# Shaping a nanobody against an antiporter regulatory subunit

The target is a cation:proton antiporter regulatory subunit from Bacillaceae, or possibly one domain of it. The site is a largely hydrophobic stretch of strands, bordered by loops and polar side chains.

Target sequence: MAFSDLIIEGCKVEKGAKSIGRTLGELAVRQNYDVTVIAIIKHNQDKLLNPGADALIEENDTLVLSGERNHLKKLSHQFL

The binder is a 116-residue nanobody that starts as: EVQLVESGGGLVQAGGSLRLSCAASGSIFDILLMGWYRQAPGKQRVVVASILSNGVTYYSNSVKGRFTISRDNAKNTVYLQMNSLKPEDTAVYYCWLIDDDVKFYWGQGTQVTVSS

At the outset, binder L33, W96 and F104 gather around target I8, CDR2 covers target I38, L49 and N50, and binder D100 pairs with target K47. Residues belong to the binder unless marked as the target's, and each design is compared with the incumbent, the best so far. Every structure and every verdict on binding here comes from computation, not measurement.

## L32Y

What does L32Y do to the interaction? It is predicted to loosen it. In CDR1, L32 rests against target A39, whereas the tyrosine design has no reliable pose. The larger ring may not fit there.

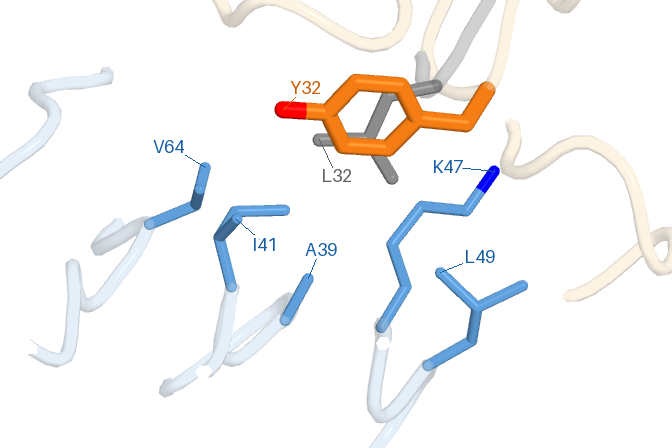
L32Y laid onto the incumbent's pose, with the old side chain gray, the new one orange, and target A39, I41, K47, L49 and V64 blue. Throughout, dashed lines are the polar contacts of just the one model drawn; the description keeps to bonds found in a majority of the models.

## N54D and Y58N

Are N54D and Y58N together an improvement or a regression? A regression in predicted binding. In CDR2, N54 lies against target L49, while Y58 covers target I38 and hydrogen-bonds to target N50. The new design cannot be placed with confidence, and either the added charge or the lost ring could be responsible.

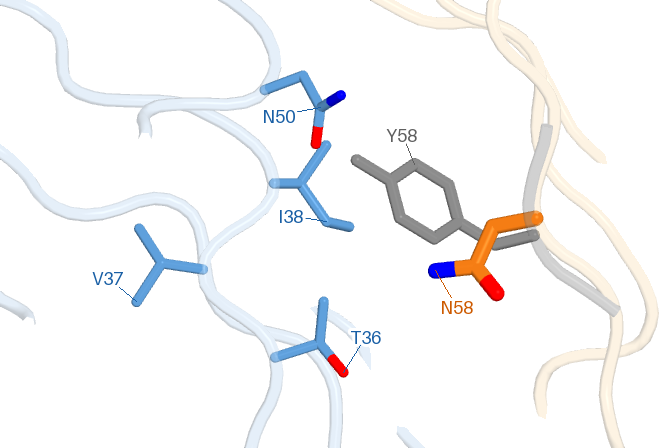
Y58N with target T36, V37, I38 and N50.

## I98F

What is the predicted effect of I98F on binding? Decline. I98, in CDR3, only grazes target I8, and phenylalanine leaves the pose uncertain. A rigid ring may be too bulky for this space.

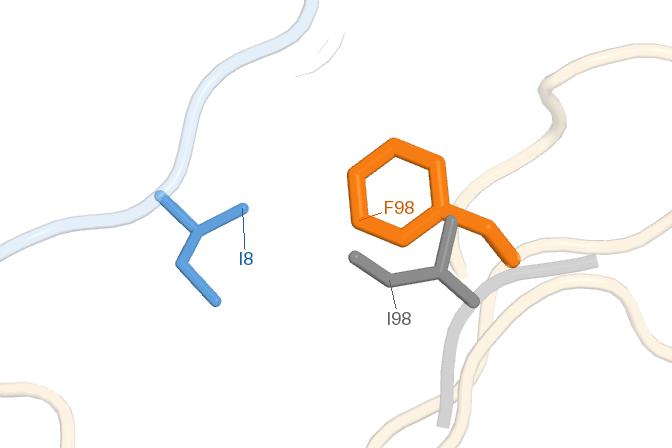
I98F with target I8.

## L33M

How does L33M affect the interaction? It loosens the modelled interaction. L33, in CDR1, nestles against target I8 and I38, and no dependable pose emerges with methionine. Both are hydrophobic, so leucine's branched shape probably matters.

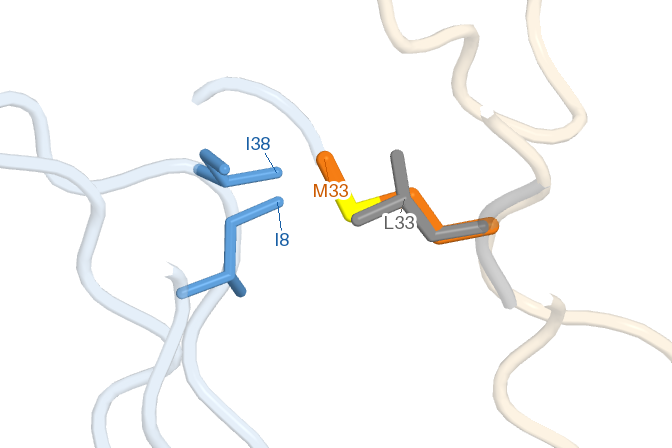
L33M laid onto the incumbent's pose, with target I8 and I38.

## L52D and D100E

Do L52D and D100E make a better binder or a worse one? A worse one, by prediction. L52 in CDR2 contacts target I38, L49 and N50, and D100 in CDR3 forms a salt bridge with target K47. The new pose is unresolved. Glutamate keeps its predecessor's charge, so suspicion falls on the aspartate among hydrophobic neighbours, though neither change is tested alone.

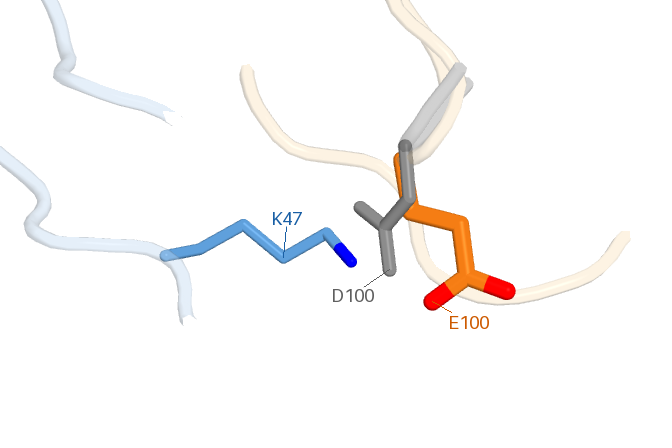
D100E with target K47.

## S53K

Which word sums up S53K for expected binding? Decline. S53 in CDR2 just brushes target L49, and the lysine design has no convincing placement. Repulsion from target K47 is conceivable, but the contacts do not establish a cause.

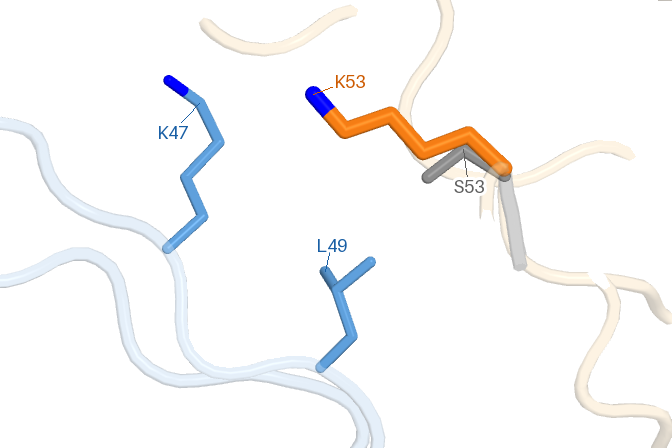
S53K with target K47 and L49.

## F104W

What does F104W do to the interaction? Nothing notable; the predicted interaction holds. Either ring at this CDR3 position leans on target I8, so the extra bulk seems to add little. The starting design remains the incumbent.

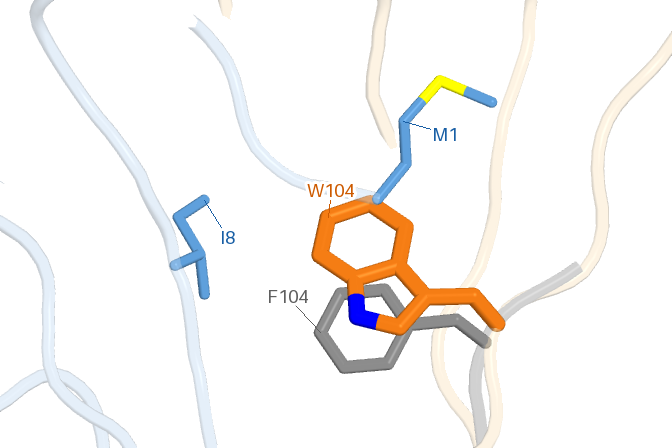
F104W with target M1 and I8.

## F29S and D101Y

Is the design with F29S and D101Y an improvement or a regression? An improvement in computed binding, and it becomes the incumbent. Position 29 in CDR1 makes no lasting target contact before or after. In CDR3, D101 has none either, but Y101 settles against target Q45, and neighbouring V102 gains target T62. The tyrosine's broad face is the likelier explanation, although the credit cannot be divided here.

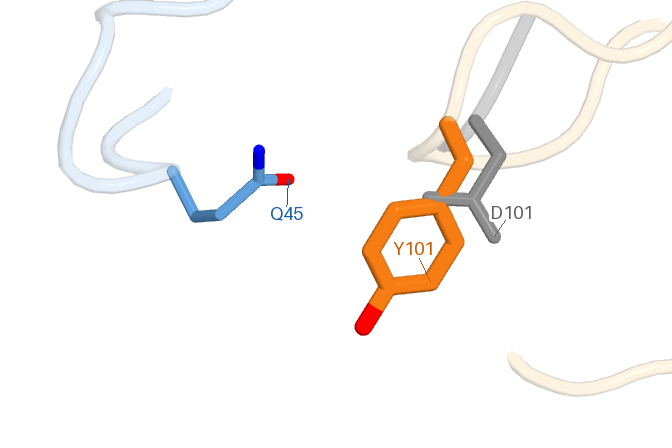
D101Y with target Q45.

## Y58L and Y101D

What follows for binding from Y58L with Y101D? Decline, and the predicted drop is large. In the incumbent, Y58 lies over target T36 and I38 and hydrogen-bonds to target N50, while Y101 meets target Q45. Without these rings there is no trustworthy pose, and both losses may contribute.

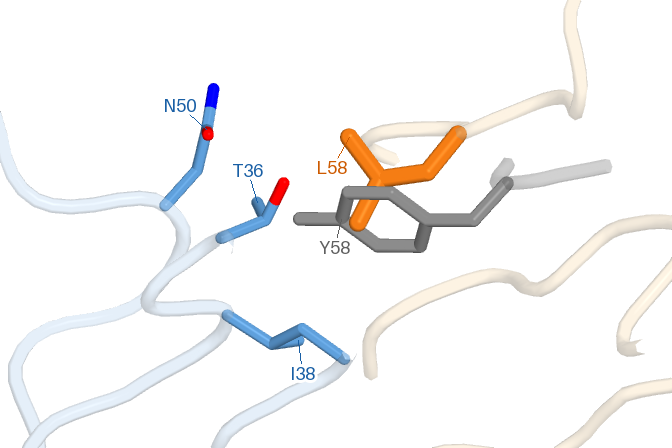
Y58L with target T36, I38 and N50.

## L32F

How does the interaction respond to L32F? It is predicted to loosen greatly. Leucine touches target A39 and I41, and phenylalanine adds target L49 and V64. However, Y101 loses target Q45 and V102 loses target V64. The ring seems to win its contacts at CDR3's expense, and crowding would also fit the tyrosine result.

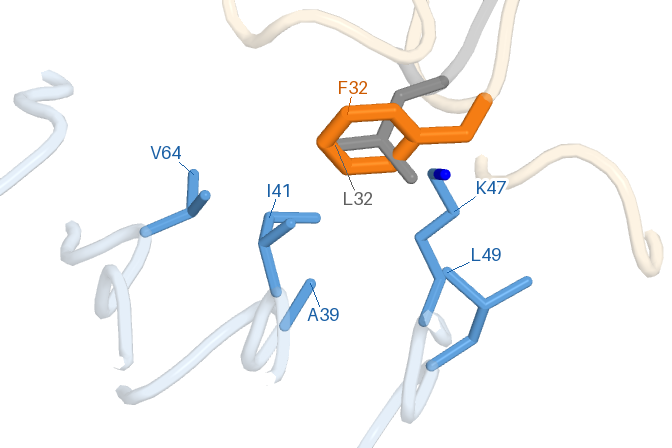
L32F with target A39, I41, K47, L49 and V64.

## S50I

Is S50I a step forward or back? A step back in predicted binding. S50 in CDR2 hardly reaches target I8. Isoleucine presses against it, but L33 loses target I38 and Y58 loses target T36, suggesting that the bulk unsettles its neighbours.

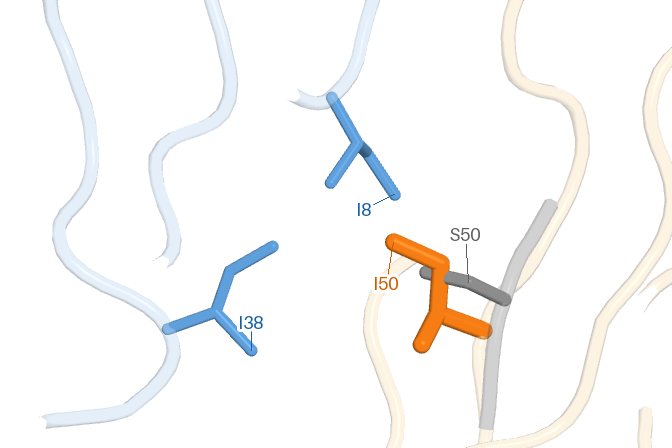
S50I with target I8 and I38.

## F104Q

What verdict describes the modelled effect of F104Q on binding? Improvement, and the change is carried forward. Phenylalanine sits against target I8, while glutamine only skims target I8 and E9. These lighter contacts do not explain the gain. Since tryptophan brings no benefit, a flexible polar side chain may simply suit this spot better than a ring.

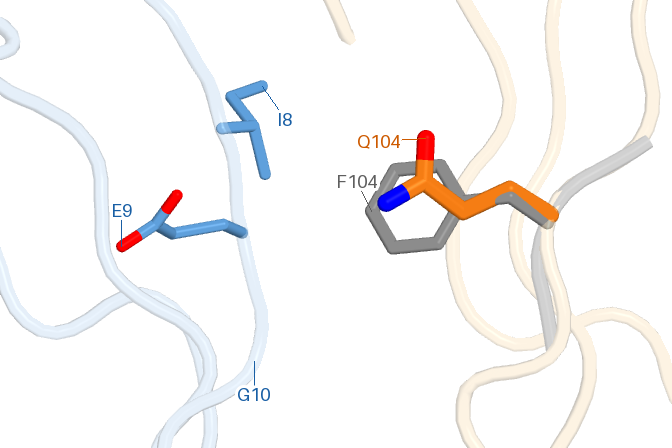
F104Q with target I8, E9 and G10.

## V56I

What does V56I do to the interaction? Very little; the computed interaction holds. Both side chains at this CDR2 position contact target N50, but with isoleucine present, L52 no longer does. The added carbon may merely redistribute the packing, and the incumbent keeps valine.

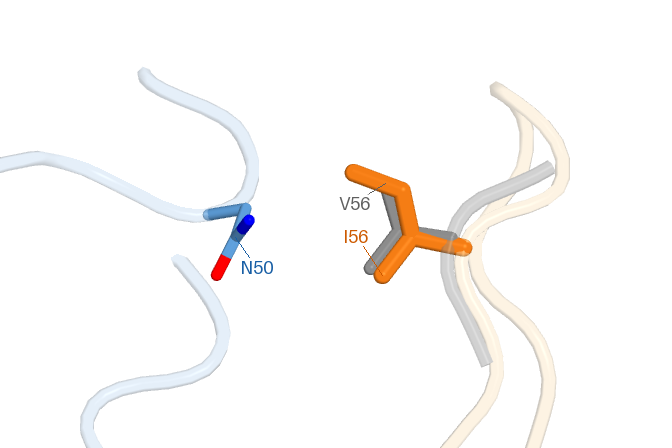
V56I with target N50.

## I98V

Is I98V an improvement or a regression? A regression in expected binding. I98 lightly touches target I8 and V64, whereas valine keeps no consistent contact. It is probably too short to reach.

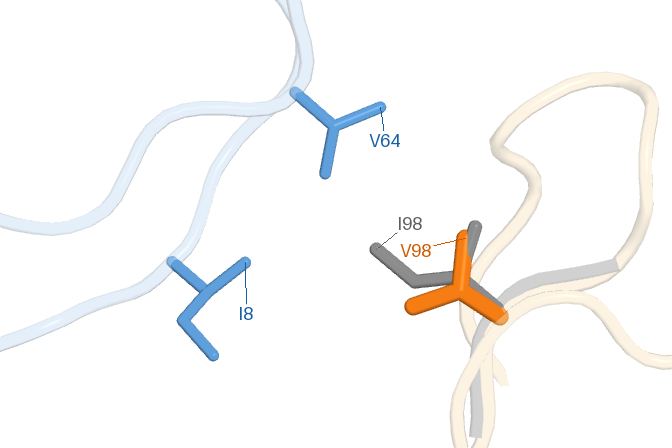
I98V with target I8 and V64.

## Y58F

What does Y58F bring to predicted binding? Improvement, so this design becomes the incumbent. Phenylalanine keeps the packing against target T36 and I38 and gives up the hydrogen bond to target N50. The ring appears to be the useful part, and the hydroxyl's bond may not repay the cost of shedding water.

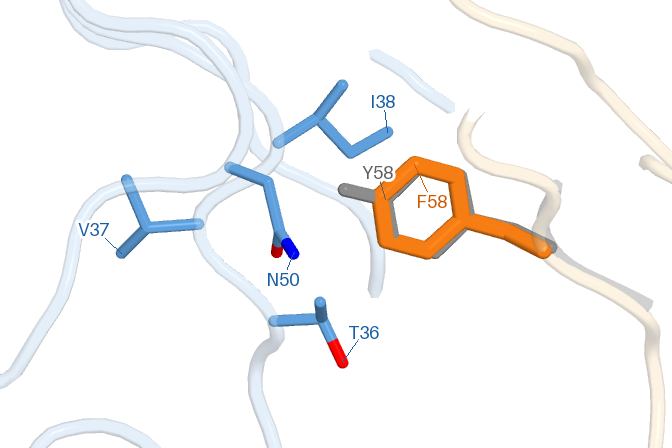
Y58F with target T36, V37, I38 and N50.

## I98M

How does I98M affect the interaction? It is predicted to tighten it, and the change is kept. Where isoleucine only grazes target I8 and V64, methionine packs against target V64. Meanwhile V102 gains target G10, and L32 loses target I41. A long, flexible chain plausibly supplies the reach that valine lacks without phenylalanine's rigid bulk.

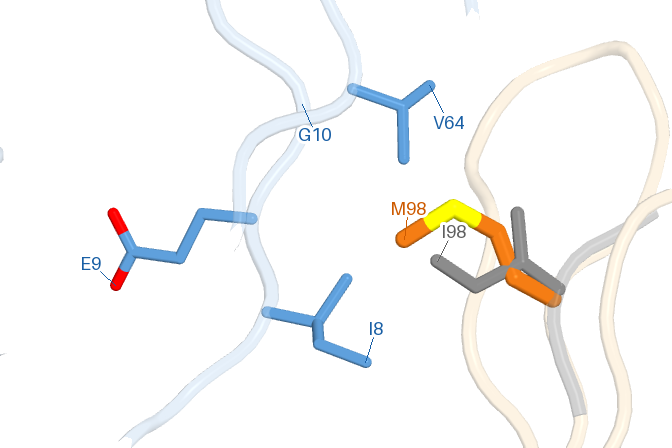
I98M with target I8, E9, G10 and V64.

## What this target wants

The best design carries F29S, Y58F, I98M, D101Y and F104Q. Its interface is confidently modelled, and its predicted binding is far better than that of the starting design.

Final sequence: EVQLVESGGGLVQAGGSLRLSCAASGSISDILLMGWYRQAPGKQRVVVASILSNGVTFYSNSVKGRFTISRDNAKNTVYLQMNSLKPEDTAVYYCWLMDDYVKQYWGQGTQVTVSS

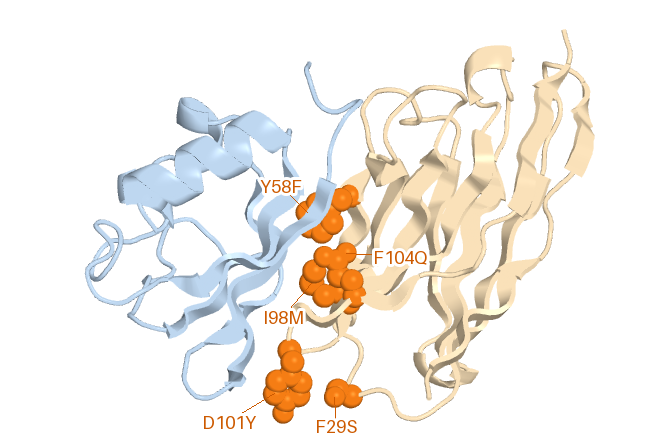
The whole final complex, with the target pale blue, the binder pale orange, and side chains that differ from the start as orange spheres.

The predictions favor a hydrophobic centre, with L33 and W96 on target I8, and L33, L52 and F58 on target I38. They prefer leucine at positions 32 and 33, a ring without a hydroxyl at 58, and flexible methionine at 98 to reach target V64.

Around that centre, the favored design keeps acidic D100 against target K47, aromatic Y101 against target Q45, compact V102 on target G10 and T62, and polar glutamine at 104. The framework also takes part, though no change tests it: V47 and Y37 hydrogen-bond to the backbone of target L6 and I8 respectively, and Q44 and the backbone of R45 bond to target R69.

The predictions disfavor rings at 32 and 98, valine at 98, isoleucine at 50 and lysine at 53. Less certainly, because the changes come in pairs, they discourage aspartate at 52 or 54 and losing the rings at 58 and 101. Above all, they favor side chains that fit alongside their neighbours, since a contact gained at one position can cost more elsewhere.